# Side-chain swaps in a minibinder against a DinB family protein

Target, a DinB family protein from the Terrabacteria group: MSIDVYVERGAKRTFVSAVEWPGWARSGRDEASALEALLVSAPRYAKVVASTGLGFRSPDSISDLRVVQRLPGNATTDFGAPAAVPTADTAAVRADDLKRIETLIEVTWRAFDAAVTAAKGKTLAKGPRGGGRALEKIAEHVREAERGYLSALGWGNDARDVAGVHKAVIDGFRASARGEIPPTGPRGGKRSMPRQFARRLAWHAIDHAWEIEDRAGGVTSRRAPARPTRASAPAPRAPTPRRARR

Starting binder, 73 residues: SELDRMIKDFMKVMREYMDVEDEIEDSDEVNEELEKRAEELSKELDEMKEEIKEKMDEEGIDPSLFEIIFPYF

The binder's first helix lay against target D78 and F79, with its acidic residues facing target K12, R29 and R129. Its third helix and tail covered the target's H141 to A152 stretch and reached W203, D207 and H208. All structures and outcomes here were computed, so every statement about binding is a prediction, not a measurement.

## Design 1: M18W+E39R+D62W

Binder M18 rested on target D78, F79 and R129, D62 hydrogen-bonded to target S151, and E39 had no lasting contact. Together, these swaps seemed strongly unfavorable to predicted binding. The binder moved, W18 lost target D78, and W62 touched target S151 without the hydrogen bond. The bulky rings may have fitted poorly.

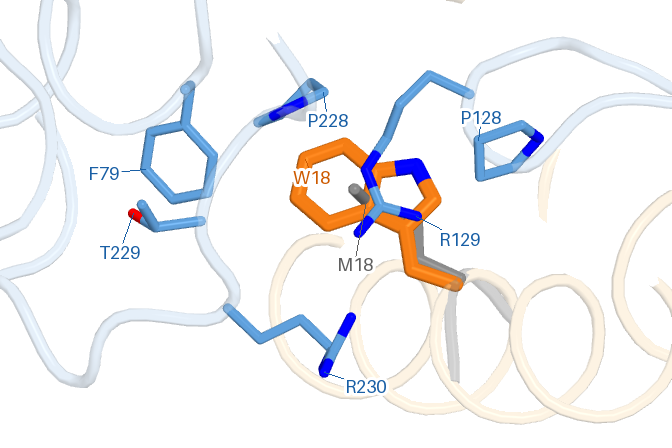
M18W near target F79, R129 and R230, with the old binder overlaid on the new pose (old side chain gray, new orange, target blue). In every panel, a dashed line is a polar contact in that particular model; some don't hold up in repeat predictions, and the text doesn't count them.

## Design 2: M14Y+M18K+D19W+D22L

Binder M14 and M18 shared target F79, while D19 formed a salt bridge with target K12, and D22 with R29 and R129. Predicted binding deteriorated. Y14 gained a hydrogen bond to the target F79 backbone, but those bridges vanished and K18 sat near target R13. This basic patch probably preferred acidic partners.

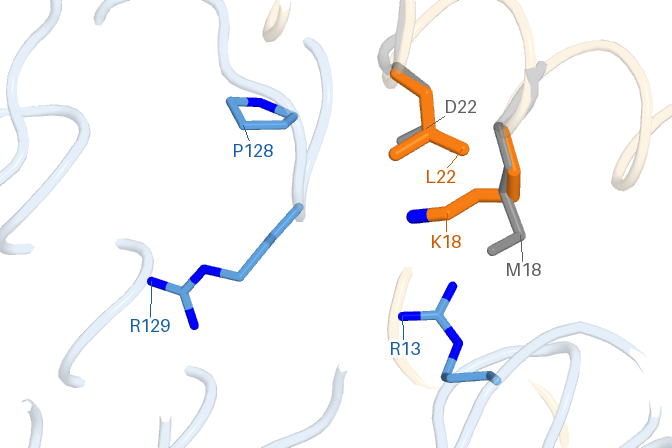
M18K and D22L near target R13, P128 and R129, with the old binder overlaid on the new pose.

## Design 3: M11K+R15Y+Y72H

Binder M11 touched target F79, which R15 only grazed. Y72 lay against target R129, G130 and H208 and hydrogen-bonded to D207. The swaps favored binding in the model and were carried forward as the best design so far.

K11 reached target A75 as well as F79. Y15 lay across target K12, D78 and F79, hydrogen-bonding to D78, while H72 bonded to the backbone of target F79 and G80. Fuller coverage of this patch probably helped, though no single swap could be credited.

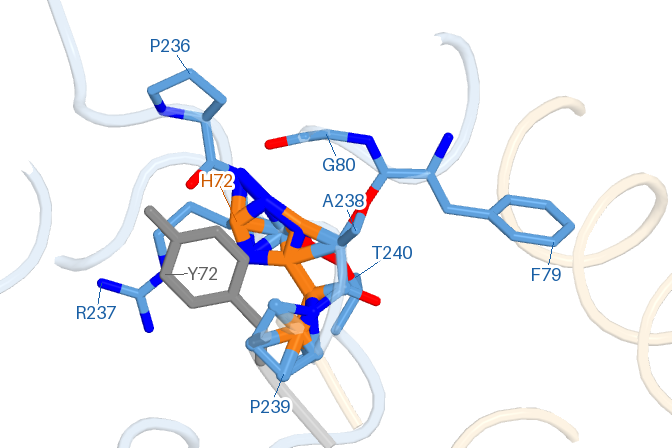
Y72H beside target F79 and G80.

## Design 4: K11M+Y17N+S27W

Binder K11 touched target A75 and F79, Y17 brushed target R129 and R245, and S27 had no regular partner. This variant was predicted to bind less tightly than the best design so far. M11 only grazed target A75, binder M18 slipped off target F79, and W27 found no partner. Thinner coverage of F79 may have been the cost.

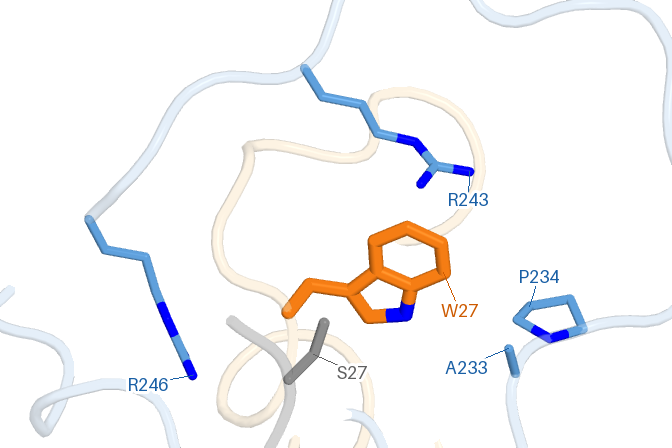
S27W with target A233, P234, R243 and R246.

## Design 5: Y15T+D28N+F70L

Binder Y15 spanned target K12, D78 and F79, D28 skimmed target P228, and F70 touched target F79. The combination appeared unfavorable to computed binding. L70 kept its contact, but T15 hardly reached target F79 and lost the D78 hydrogen bond. Threonine was probably too short to replace tyrosine.

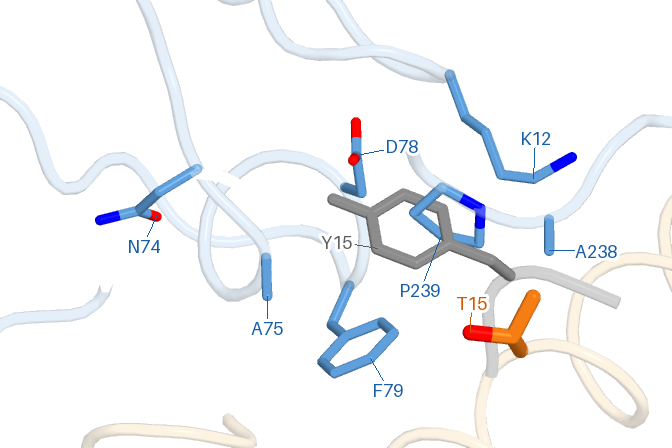
Y15T near target K12, D78 and F79.

## Design 6: D46S+P63I+P71S+F73E

Binder P71 nestled against target A81 and W203, with a backbone hydrogen bond to H141. P63 and F73 made glancing contacts, and D46 nothing consistent. Modelled binding weakened. Neither S71 nor E73 held the target, suggesting that the tail had lost an anchor in proline's rigid, nonpolar ring.

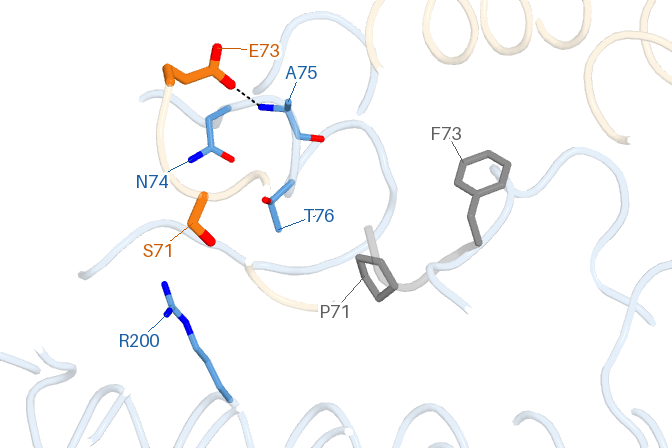
P71S and F73E with target N74, A75, T76 and R200, the old binder overlaid on the new pose.

## Design 7: L45F+I68E+P71I

Binder I68 covered target A145, G148 and Y149, P71 sat against target A81 and W203, and L45 had no stable contact. These swaps disfavored predicted binding. F45 reached target F79 and E68 paired with target R200, while I71 moved onto the patch I68 had held. The new contacts apparently did not repay displacing the tail.

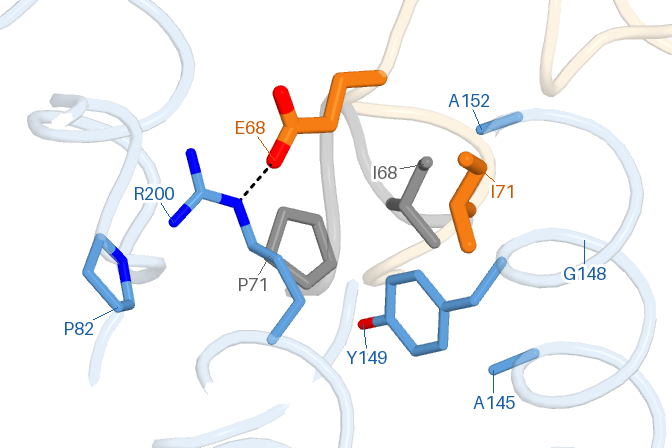
P71I and I68E near target A145, G148, Y149 and R200, with the old binder overlaid on the new pose.

## Design 8: D19P+E67R+I68V

Binder D19 paired with target K12, E67 lay against target H141, E144 and A145, and I68 also touched A145. The variant was expected to bind less tightly than the best design so far. R67 bridged to target E144 but came near R133, V68 lost target A145, and P19 lost its bridge. Proline may also have strained the first helix.

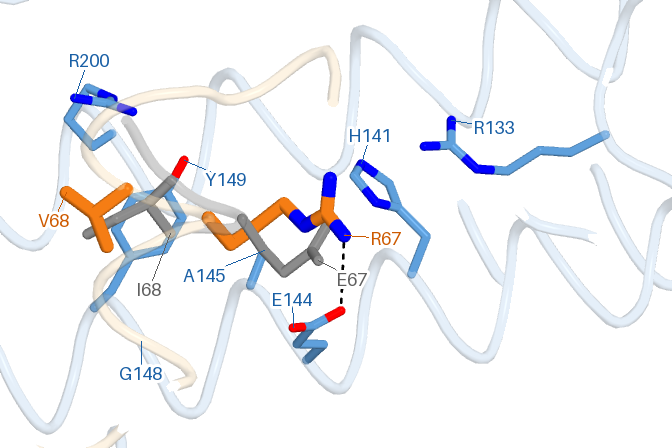
E67R and I68V near target R133, E144, A145 and Y149.

## Design 9: E59D+S64A+I68M+F73I

Binder E59 had a backbone hydrogen bond to target R187, S64 touched target E144 and R147, I68 covered target A145, G148 and Y149, and F73 grazed target R133. The set seemed favorable to predicted binding and became the best design so far.

D59 let go of the target, while A64 kept serine's partners. M68 traded target A145 for A152, and the I73 backbone bonded to target R133. Flexible methionine may have suited this surface of small residues, and alanine may have steadied the helix, but neither was tested alone.

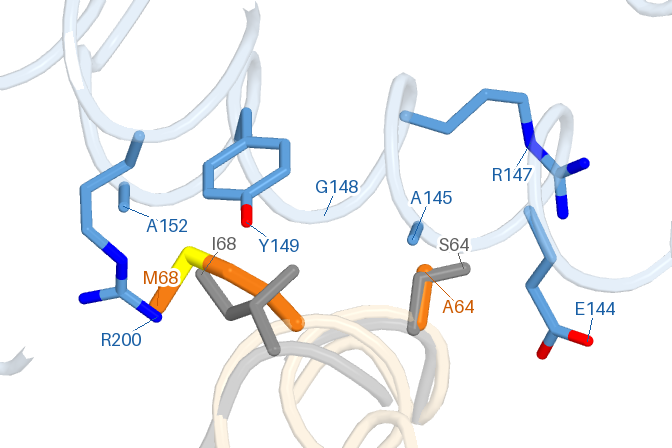
I68M and S64A near target E144, R147, G148, Y149 and A152.

## Design 10: E21L+S42I+D62H

Binder E21 formed a salt bridge with target R129, D62 hydrogen-bonded to target S151, and S42 had no firm contact. Computed binding declined. L21 and H62 still touched their partners but lost the polar interactions, for which I42's new contact with target P228 apparently did not compensate.

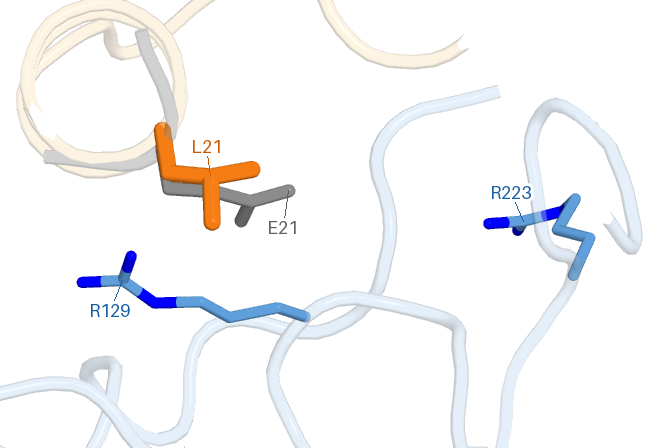
E21L near target R129 and R223.

## Design 11: M14L+D28E+M68F

Binder M14 touched target F79, M68 covered target G148, Y149 and A152, and D28 had no persistent partner. The swaps strongly disfavored binding in the model. L14 and F68 kept the same partners, so their own contacts did not explain the drop. The binder shifted, however, and E67 lost a salt bridge to target R133.

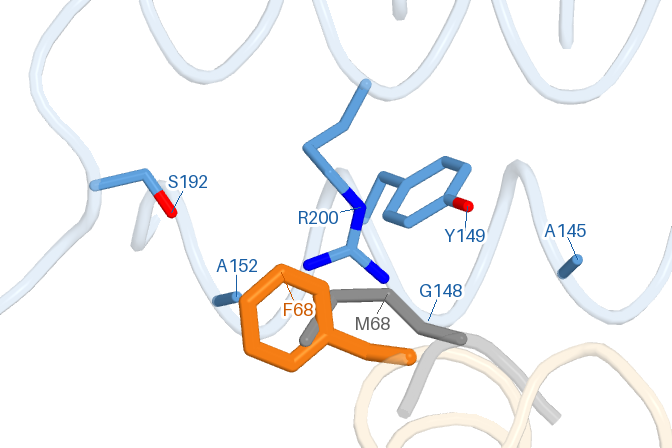
M68F near target G148, Y149, A152 and R200.

## Design 12: E16Q+K53Q+D62H

Binder K53 paired with target E144 and D62 bonded to target S151, while E16 made no reliable contact. This variant was predicted to bind far less tightly than the best design so far. The pose held, but Q53 disengaged and H62 touched target R147 instead of S151. Losing these polar links was the likely cause.

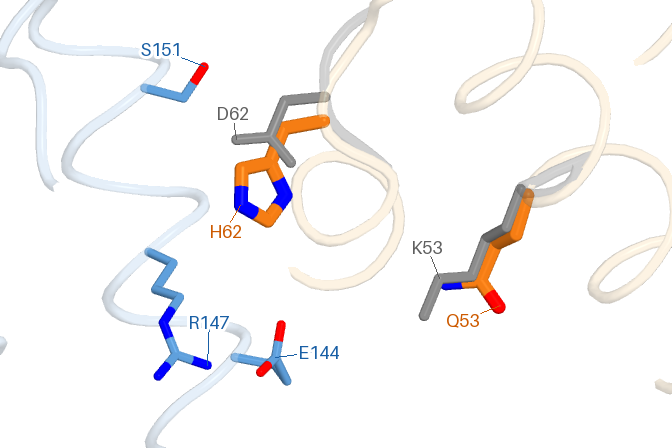
D62H and K53Q near target E144, R147 and S151.

## Design 13: Y15L+Y17F+D62N

Binder Y15 and D62 hydrogen-bonded to target D78 and S151, respectively, and Y17 brushed target R129. The changes appeared highly unfavorable to modelled binding. F17 settled against target R129, but L15 lost target A75 and D78, and N62 hardly reached S151. Asparagine's failure to hold that bond hinted that aspartate's charge mattered.

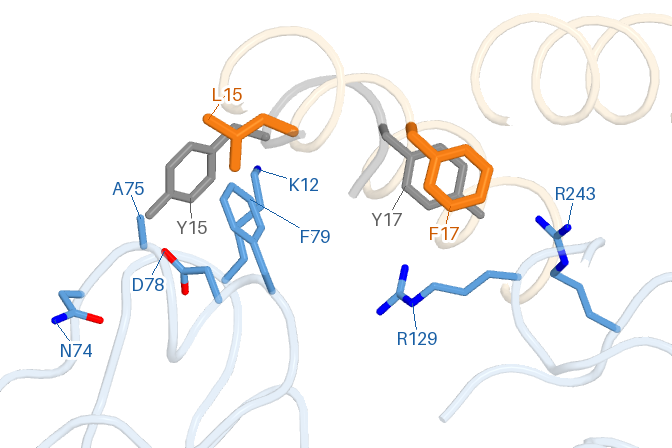
Y15L and Y17F near target K12, D78, F79 and R129.

## Design 14: E25Q+D26E+A64R

Binder E25 and D26 both paired with target R29, and A64 touched target E144 and R147. Predicted binding deteriorated sharply. Both bridges disappeared, as did the one from binder K53 to target E144. R64 placed a positive charge beside target R147, probably adding repulsion.

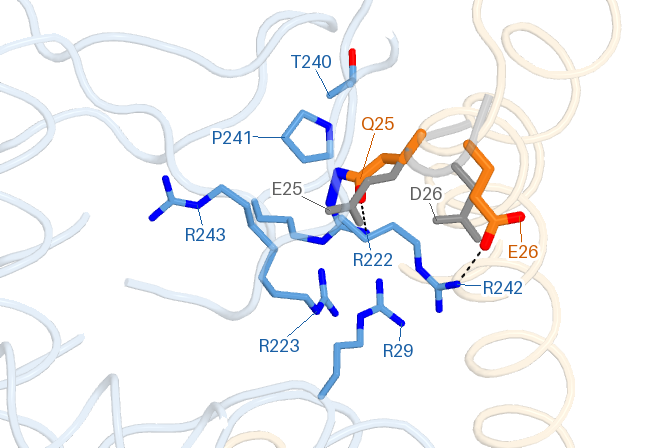
E25Q and D26E near target R29, R222 and R223.

## Design 15: Y15F+D26E+S27E+E39W

Binder Y15 hydrogen-bonded to target D78, D26 paired with target R29, E39 touched target R129, and S27 was unengaged. These swaps heavily disfavored computed binding. F15 kept most of tyrosine's packing but lacked the hydroxyl for D78, and W39 moved to target P234. E26 again missed target R29, suggesting that length mattered as well as charge.

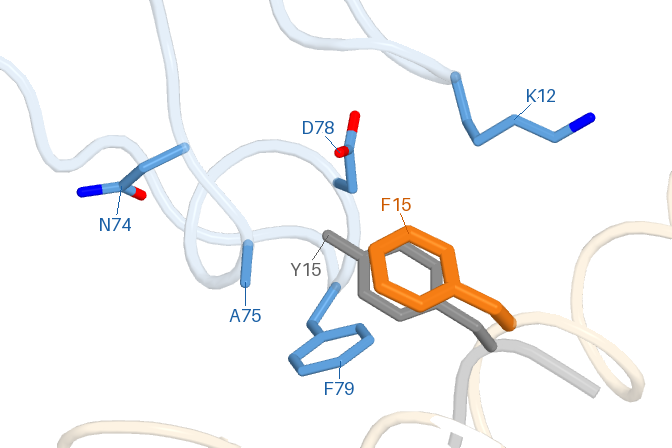
Y15F near target K12, A75, D78 and F79.

## Design 16: M14Y+M18F+I73V

Binder M14 touched target F79, M18 spanned target K12, R13, D78 and F79, and the I73 backbone bonded to target R133. The variant was expected to bind much less tightly than the best design so far. Y14 and V73 preserved their contacts, but F18 kept only target K12. A stiff ring perhaps could not follow the surface as methionine had.

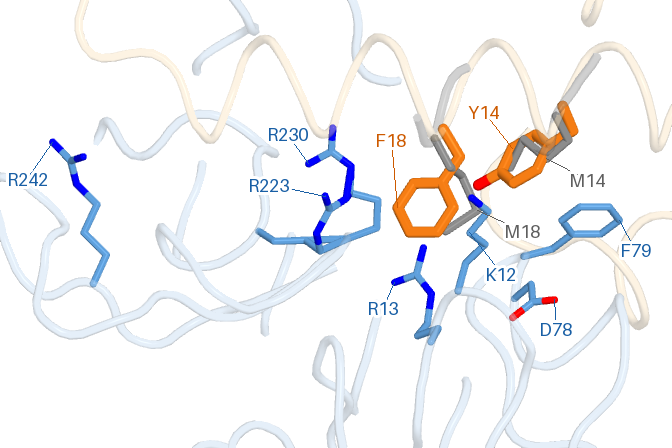
M18F and M14Y near target K12, R13, D78 and F79.

## Design 17: I24Q+P71T+H72G

Binder P71 sat against target A81, W203 and H204, H72 bonded to the target G80 backbone, and I24 skimmed target R129. The set seemed very unfavorable to predicted binding. Q24 hydrogen-bonded to target R129, and the G72 backbone to H141 and H204, but the side-chain packing at 71 and 72 was gone. The tail had probably become too loose.

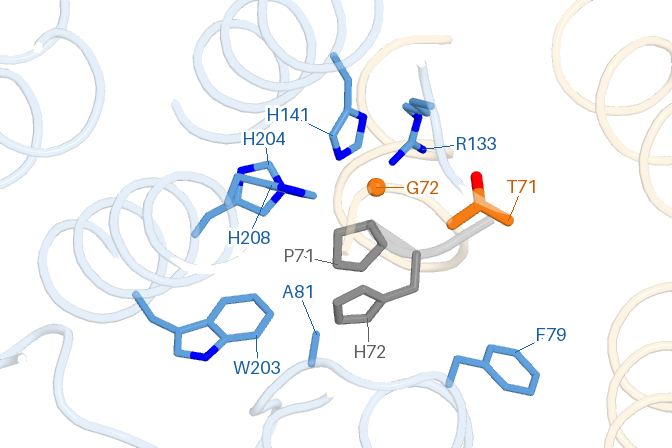
P71T and H72G near target A81, H141, W203 and H204.

## Design 18: V30E+A38M+A64F

Binder A38 touched target R129, A64 touched target E144 and R147, and V30 had no lasting contact. Modelled binding fell steeply. M38 only brushed target R129, F64 lost target R147, and nearby salt bridges from binder E35 and K53 broke. The larger side chains may have crowded these close approaches.

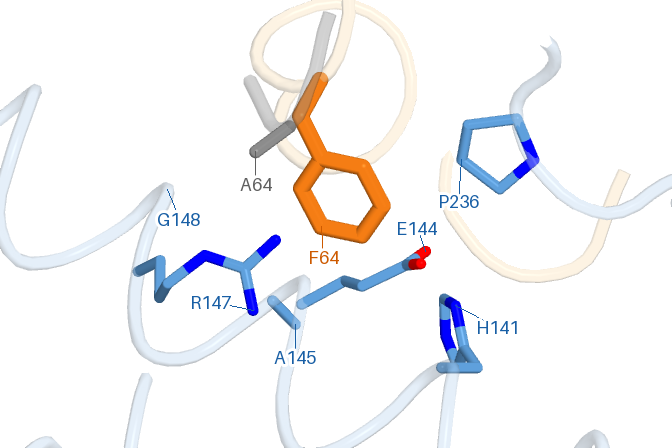
A64F near target E144, R147 and G148.

## The resulting binder

Design 9 was the best overall, carrying M11K+R15Y+E59D+S64A+I68M+Y72H+F73I. Its interface was modelled with confidence, and its predicted binding was far better than the starting binder's.

Final sequence: SELDRMIKDFKKVMYEYMDVEDEIEDSDEVNEELEKRAEELSKELDEMKEEIKEKMDEDGIDPALFEMIFPHI

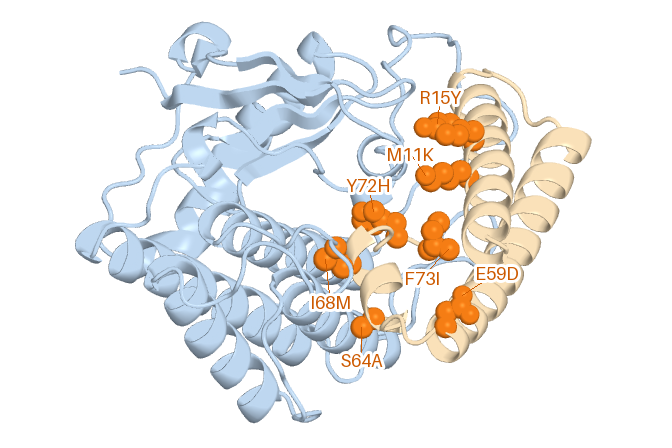
The final complex, with the target pale blue, the binder pale orange and side chains that differ from the start as orange spheres.

## What this target wants from a binder

Because swaps came in groups, these preferences are inferences. Around target D78 and F79, the predictions favor binder K11, flexible methionines at 14 and 18, and tyrosine at 15, which offers both a ring and a hydroxyl. Facing target K12, R13, R29 and R129, they favor acids at binder 19, 21, 22, 25 and 26, with aspartate at 26.

Along the target's E144 to A152 stretch, they favor binder K53 and D62 for polar links, a small residue at 64 and methionine at 68. In the binder's tail, they favor P71 against target W203 and H72 against target G80.

The predictions argue against rings at binder 18, bulk at 64, removing the acids that face basic target residues, and replacing Y15, D62 or P71.